Researcher: What surface does this nanobody cover on its target, a DUF5666 domain-containing protein from an Acidobacteriota bacterium?

Target: MTRLKQLAFTGVLAATLALTSTSPAWSHHSHAMFDHDKEVTITGTVSQYIFRNPHVFLYMDVKNDAGETITYTVEFSNLTNMLKMGFAATTFKAGDKVTVTMHPLNDGRPGGNYIVATTEDGKQLGRL

Starting nanobody: EVQLVESGGGLVQAGGSLRLSCVASGIDIEDEFMAWYRQPPGNERDWVATIDGGSTDYADSVKGRFTVSRDNAKNTLYLQMNSLEPEDTATYYCWDVWENIWGQGTLVTVSS

Modeller: It covers several strands and their neighbouring loops. The target's strands present aromatic F57 and Y59 and acidic E75, while its loops supply M33, F34, P54, L105 and basic R109. Numbering is sequential along each chain, not by an antibody scheme. All structures and outcomes here are computed, not measured.

Researcher: With the starting design as the baseline, what do W95->I and N100->V in CDR3 do?

Modeller: They are predicted to be harmful. Binder W95 rests on target I50 and Y59, while N100 touches Y59 and hydrogen-bonds to target Q48. The variant has no reliable pose, perhaps because it gives up both a broad ring and a polar group.

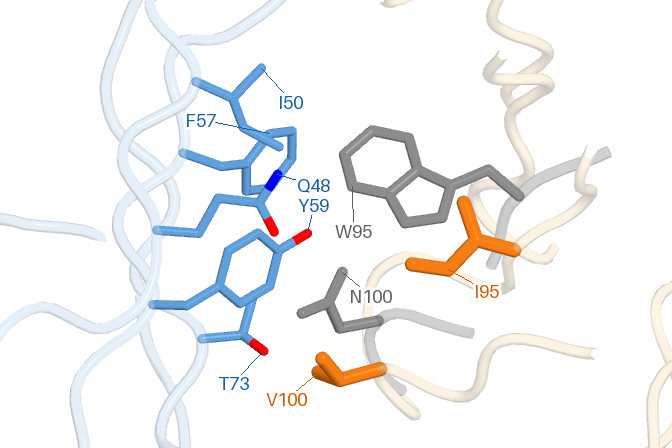
W95->I and N100->V near target Q48, I50 and Y59, with old side chains gray, new ones orange and target residues blue. These views use one predicted model apiece and draw its polar contacts as dashes; the text counts only contacts that most of the models share.

Researcher: What about T50->S in CDR2 with E99->Q in CDR3?

Modeller: That scores below the baseline. Binder T50 meets target P54, and E99 forms a salt bridge with target R109. The edits remove a methyl group and a charge; either could matter, and the new contacts are uncertain.

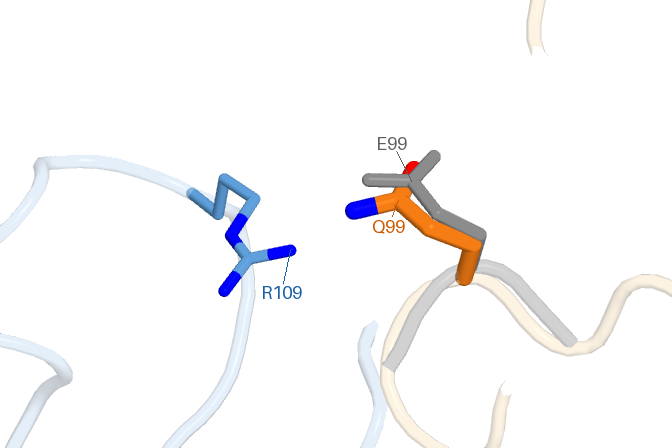
E99->Q beside target R109, overlaid on the baseline pose.

Researcher: And N100->D alone?

Modeller: A predicted loss, with no dependable placement. Aspartate keeps asparagine's shape but adds charge and loses a hydrogen-bond donor, which may suit target Q48 and Y59 poorly.

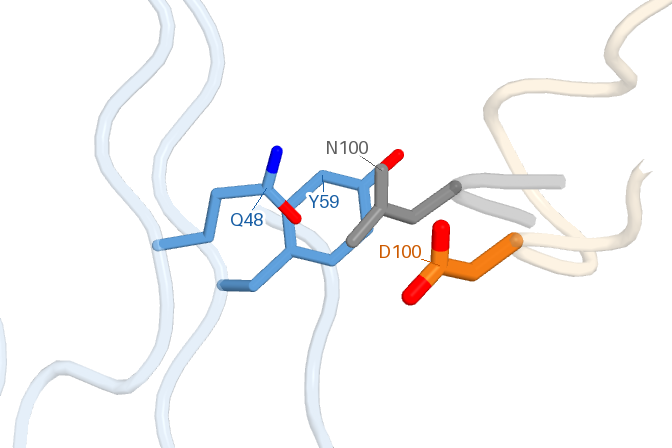
N100->D with target Q48 and Y59.

Researcher: How does T50->A fare with V97->R in CDR3?

Modeller: The variant is less likely to bind, by the model. Binder V97 lies against target F57, its backbone bonded to target Y59. The new pose is unresolved, but arginine may be awkward on that aromatic surface, and alanine offers target P54 less to touch.

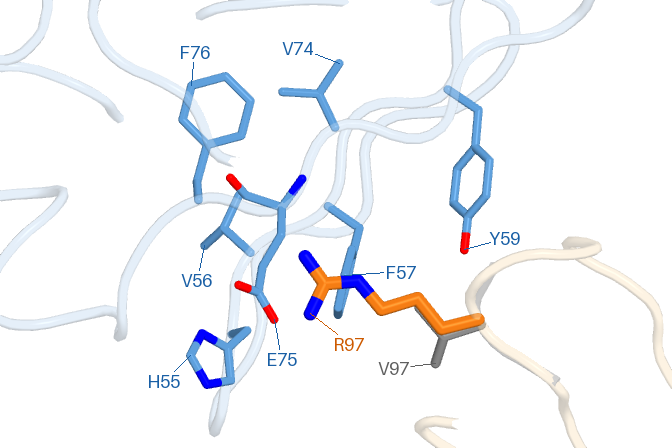
V97->R near target F57, Y59 and E75, overlaid on the baseline pose.

Researcher: Suppose two acids swap lengths, E32->D in CDR1 and D57->E in CDR2?

Modeller: That is predicted to be harmless, scoring about level. Binder D32 keeps the salt bridge to target R109. E57 lies against target N53 and P54, where D57 only grazes P54. The added contact brings no clear benefit, so the baseline stays.

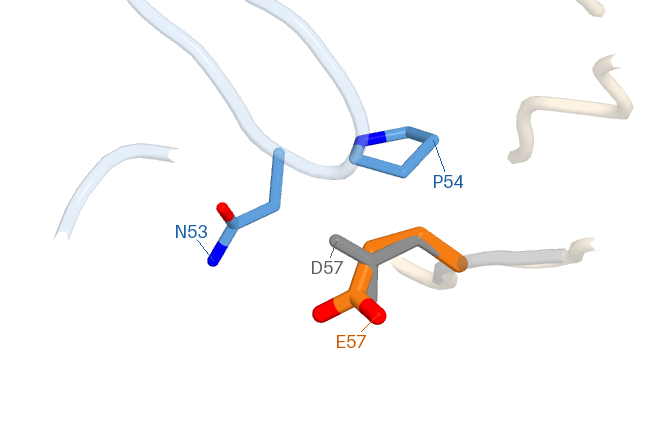
D57->E by target N53 and P54, with the old binder overlaid on the new pose.

Researcher: What about W98->F and N100->I, both in CDR3?

Modeller: A predicted gain, and this becomes the baseline. Binder F98 retains tryptophan's contacts with target M33, F34, T73 and L105, but drops the E75 contact and the backbone bond to T73. I100 trades the bond to target Q48 for packing across Y59 and T71. Elsewhere, framework Y37 gains a hydrogen bond to target R52, and binder W95 leaves target I50. The nonpolar pair may fit better, though this variant cannot divide the credit.

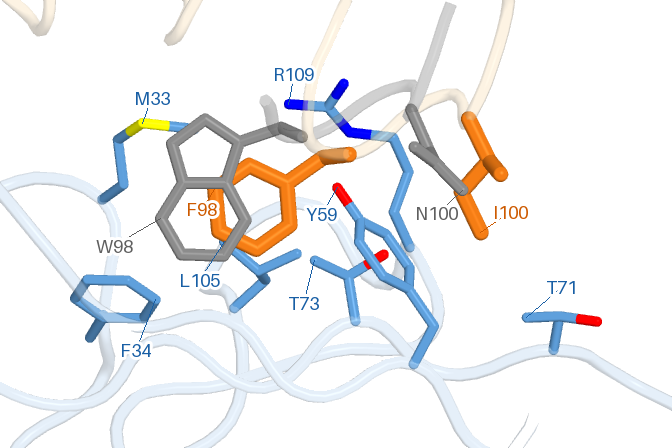
W98->F and N100->I among target M33, F34, Y59, T71, T73 and L105.

Researcher: From there, E99->T with I100->S?

Modeller: It scores far below the baseline and cannot be placed reliably. Threonine lacks the charge that pairs with target R109, and serine lacks isoleucine's nonpolar bulk for target Y59 and T71. Both changes may contribute.

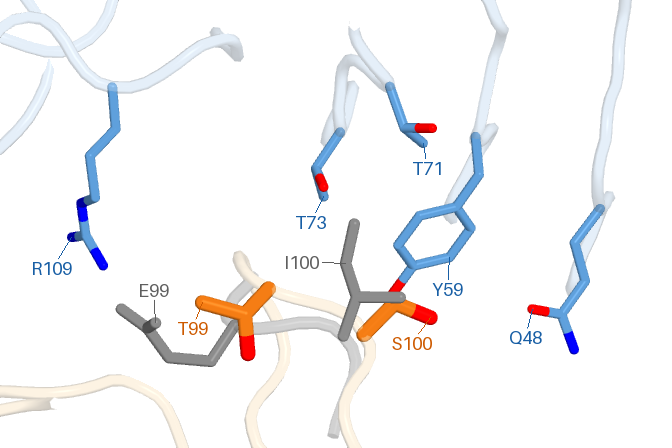
E99->T and I100->S near target Y59, T71 and R109.

Researcher: And E99->W by itself?

Modeller: It is predicted to be harmful. Tryptophan leans on target R109 in place of the salt bridge, the pose shifts, and binder Y37 loses its bond to target R52. Rings can pair well with arginine, but this one seems to prefer an acid.

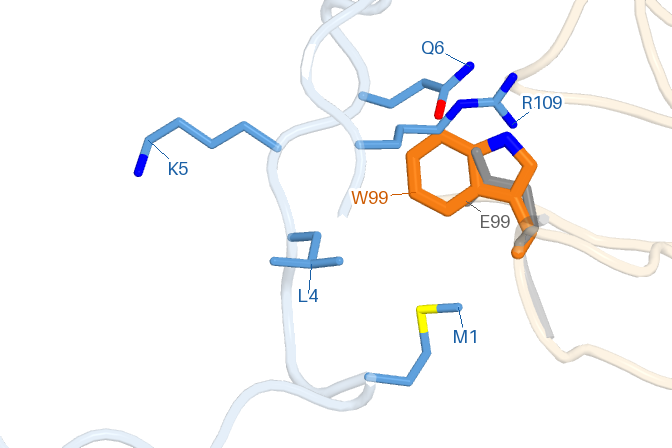
E99->W by target R109, with the old binder overlaid on the new pose.

Researcher: What happens with D31->S and E32->G in CDR1?

Modeller: A large predicted loss. Binder D31 only brushes target M33, whereas E32 pairs with target R109. Losing that bridge or loosening the loop with glycine could be responsible, but the pose is uncertain and neither edit is isolated.

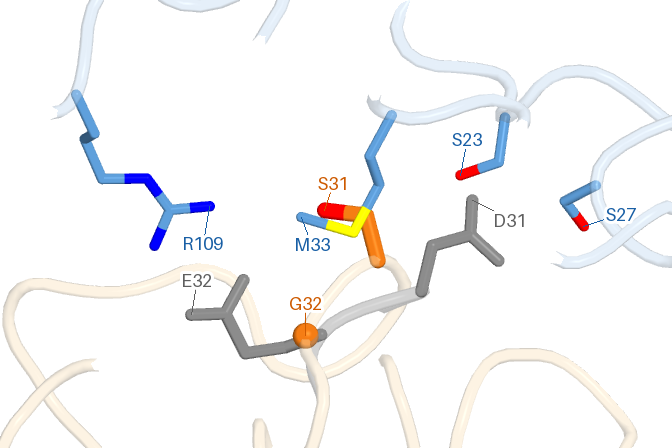
D31->S and E32->G near target M33 and R109, overlaid on the baseline pose.

Researcher: How about V97->L with F98->W?

Modeller: That variant is much less likely to bind, by the model. In the baseline, V97 touches target F57 and makes backbone bonds to target Y59 and T73, while F98 sits against target M33, F34, T73 and L105. Enlarging both may disturb that fit, though no trustworthy structure emerges.

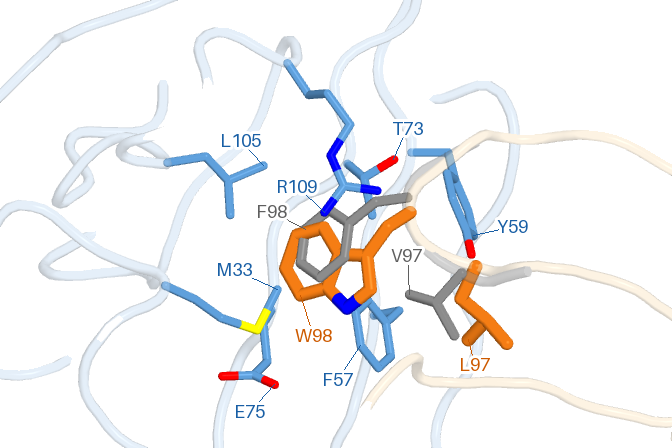
V97->L and F98->W among target M33, F57, Y59, T73 and L105.

Researcher: And D57->W in CDR2?

Modeller: It scores below the baseline. Binder D57 now rests on target P54. Tryptophan may be too bulky beside that loop, but its placement is unclear.

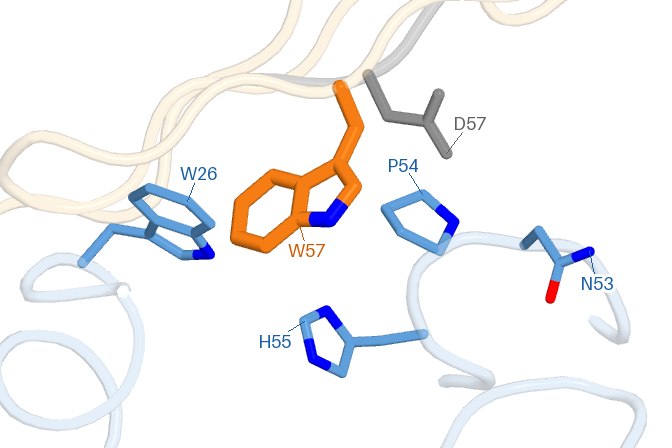
D57->W near target N53, P54 and H55.

Researcher: What do T50->R and V97->Q do?

Modeller: They are predicted to be very harmful. Compact side chains against target P54 and F57 become longer and more polar. No convincing pose results, possibly because burying such groups on nonpolar surfaces costs them their water.

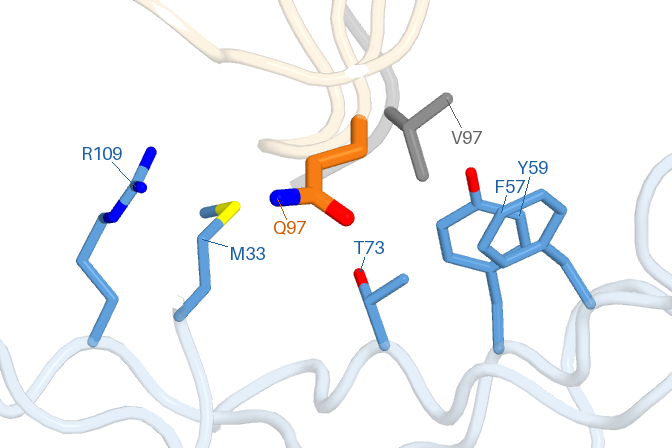
V97->Q near target F57, Y59 and T73, overlaid on the baseline pose.

Researcher: And D52->V in CDR2 with V97->F?

Modeller: A large predicted gain, and both edits join the baseline. Binder D52 hydrogen-bonds to target H55 but sits near the like charge of target E75. Valine removes that charge and nestles against target P54, H55 and F57. F97 keeps the F57 contact and both backbone bonds. Binder F33 also reaches target F34, and binder S55 reaches P54. Less repulsion and better nonpolar packing plausibly explain the pair's effect.

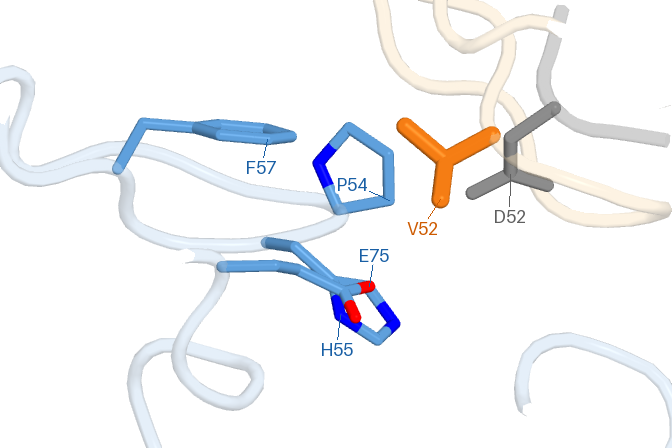
D52->V among target P54, H55, F57 and E75.

Researcher: What does F98->W do on its own?

Modeller: It scores far below the new baseline. Tryptophan keeps phenylalanine's partners and adds target F57, E75, R109 and G111. However, binder F33 moves from target M33 and F34 to P54 and H55, and binder V52 loses P54. The larger ring seems to make its contacts at its neighbours' expense.

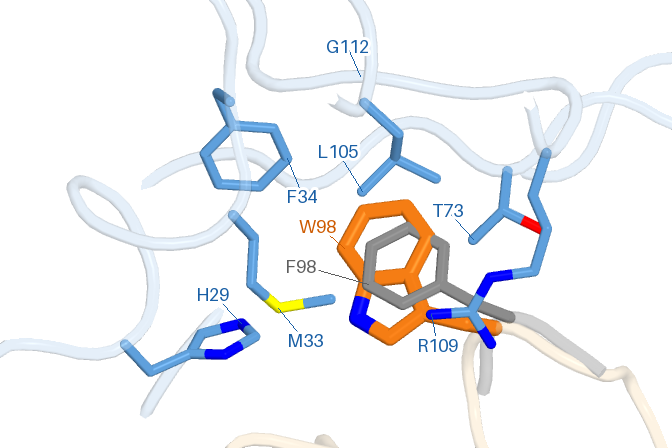
F98->W among target M33, F34, T73, L105 and R109.

Researcher: And F98->L?

Modeller: A large predicted loss, leaving the pose in doubt. Leucine is still hydrophobic, so the patch around target M33, F34 and L105 probably also needs phenylalanine's size and flat shape.

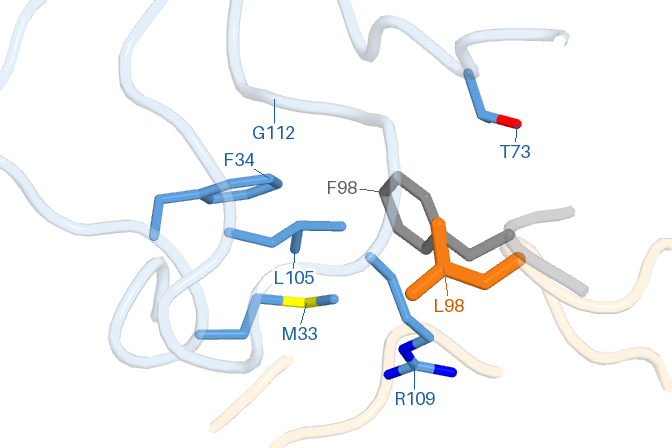
F98->L near target M33, F34, T73 and L105.

Researcher: What about F33->S in CDR1?

Modeller: It is predicted to be very helpful and is carried forward. Binder F33 lies against target M33, F34, F57 and E75. Serine keeps the F57 contact and hydrogen-bonds to E75, while binder F98 gains target F57, E75 and G111. A small hydroxyl side chain likely suits the acid better and leaves room for F98 to settle.

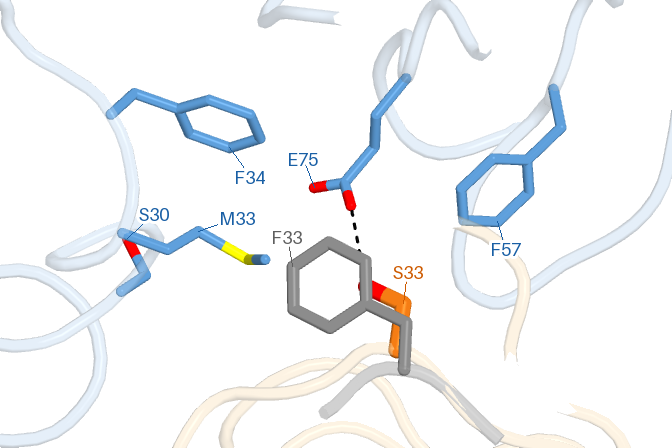
F33->S among target M33, F34, F57 and E75.

Researcher: How do D57->H and F98->T fare?

Modeller: By the model, binding becomes much less likely. Binder D57 touches target N53 in this baseline, and F98 spans the patch from target M33 to G111. The new contacts are uncertain; threonine probably cannot fill the ring's space, though histidine may contribute too.

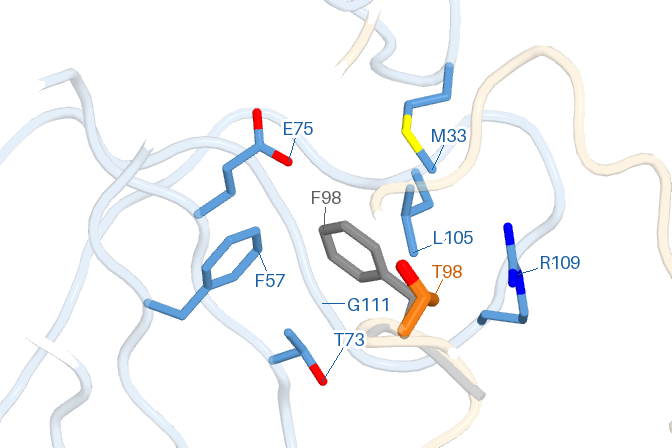
F98->T near target M33, F57, E75 and L105, overlaid on the baseline pose.

Researcher: What if V52->D and F97->V restore those starting residues?

Modeller: The variant scores far below the baseline. Binder D52 regains its bond to target H55 but again sits near target E75, and V97 lacks the backbone bond to target T73. Binder S33 loses its bond to E75, and F98 loses target E75 and G111. This fits charge repulsion unsettling the site, although the two edits remain entangled.

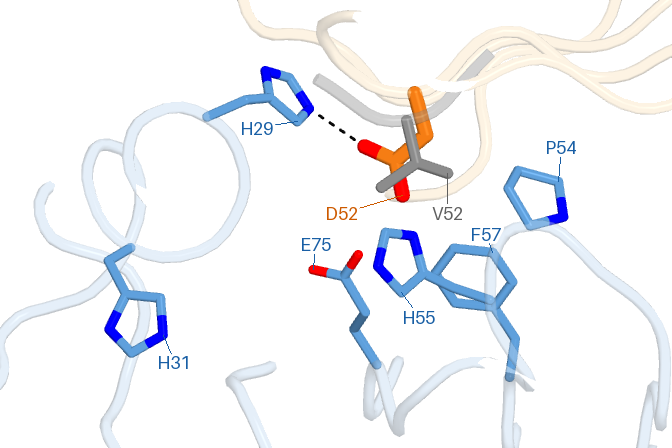
V52->D among target P54, H55, F57 and E75.

Researcher: And F97->L alone?

Modeller: A predicted loss. Leucine preserves the contact with target F57 and the backbone bonds to target Y59 and T73. Binder E99 adds packing against target R109, but F98 slips from target E75 and G111. The ring at 97 may help position its neighbour.

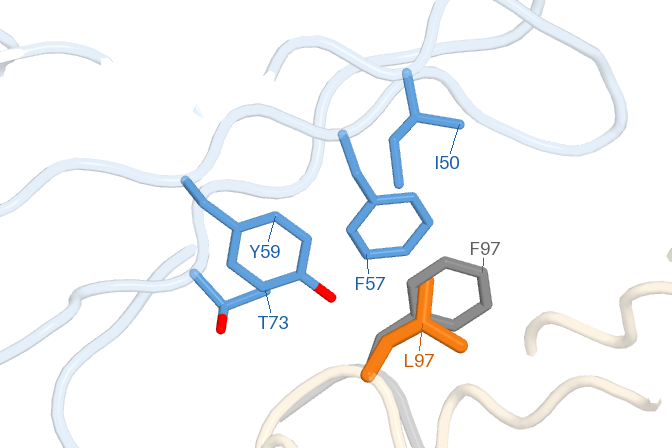
F97->L near target I50, F57, Y59 and T73.

Researcher: Which design comes out best overall?

Modeller: The one carrying F33->S, D52->V, V97->F, W98->F and N100->I. It scores far above the start, with a confidently predicted interface.

Final nanobody: EVQLVESGGGLVQAGGSLRLSCVASGIDIEDESMAWYRQPPGNERDWVATIVGGSTDYADSVKGRFTVSRDNAKNTLYLQMNSLEPEDTATYYCWDFFEIIWGQGTLVTVSS

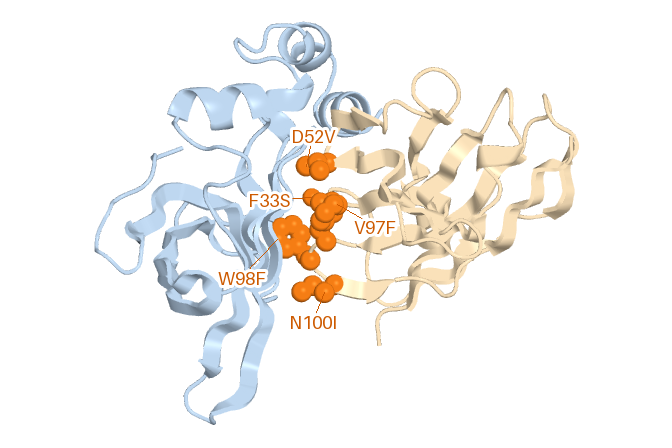
The final complex, with the target pale blue, the binder pale orange and side chains that differ from the start as orange spheres.

Researcher: So what does this target want from a binder?

Modeller: The predictions favor a well-fitted nonpolar CDR3. Binder position 98 wants phenylalanine against target M33, F34 and L105, with both tryptophan and leucine scoring far below it. Phenylalanine at 97 covers target F57 while its backbone bonds to Y59 and T73, and isoleucine at 100 lies over target Y59 and T71.

Around target E75, they favor a small hydrogen-bond donor at binder 33 and, together with F97, valine at 52. Acids at binder 32 and 99 pair with target R109, binder T50 rests on target P54, and framework Y37 and W47 meet target R52.

They argue against removing those acids, placing a negative charge near target E75, putting tryptophan at binder 57, or introducing long polar side chains around binder 50 and 97. A side chain here is best judged by how its neighbours fit as well as by what it touches itself.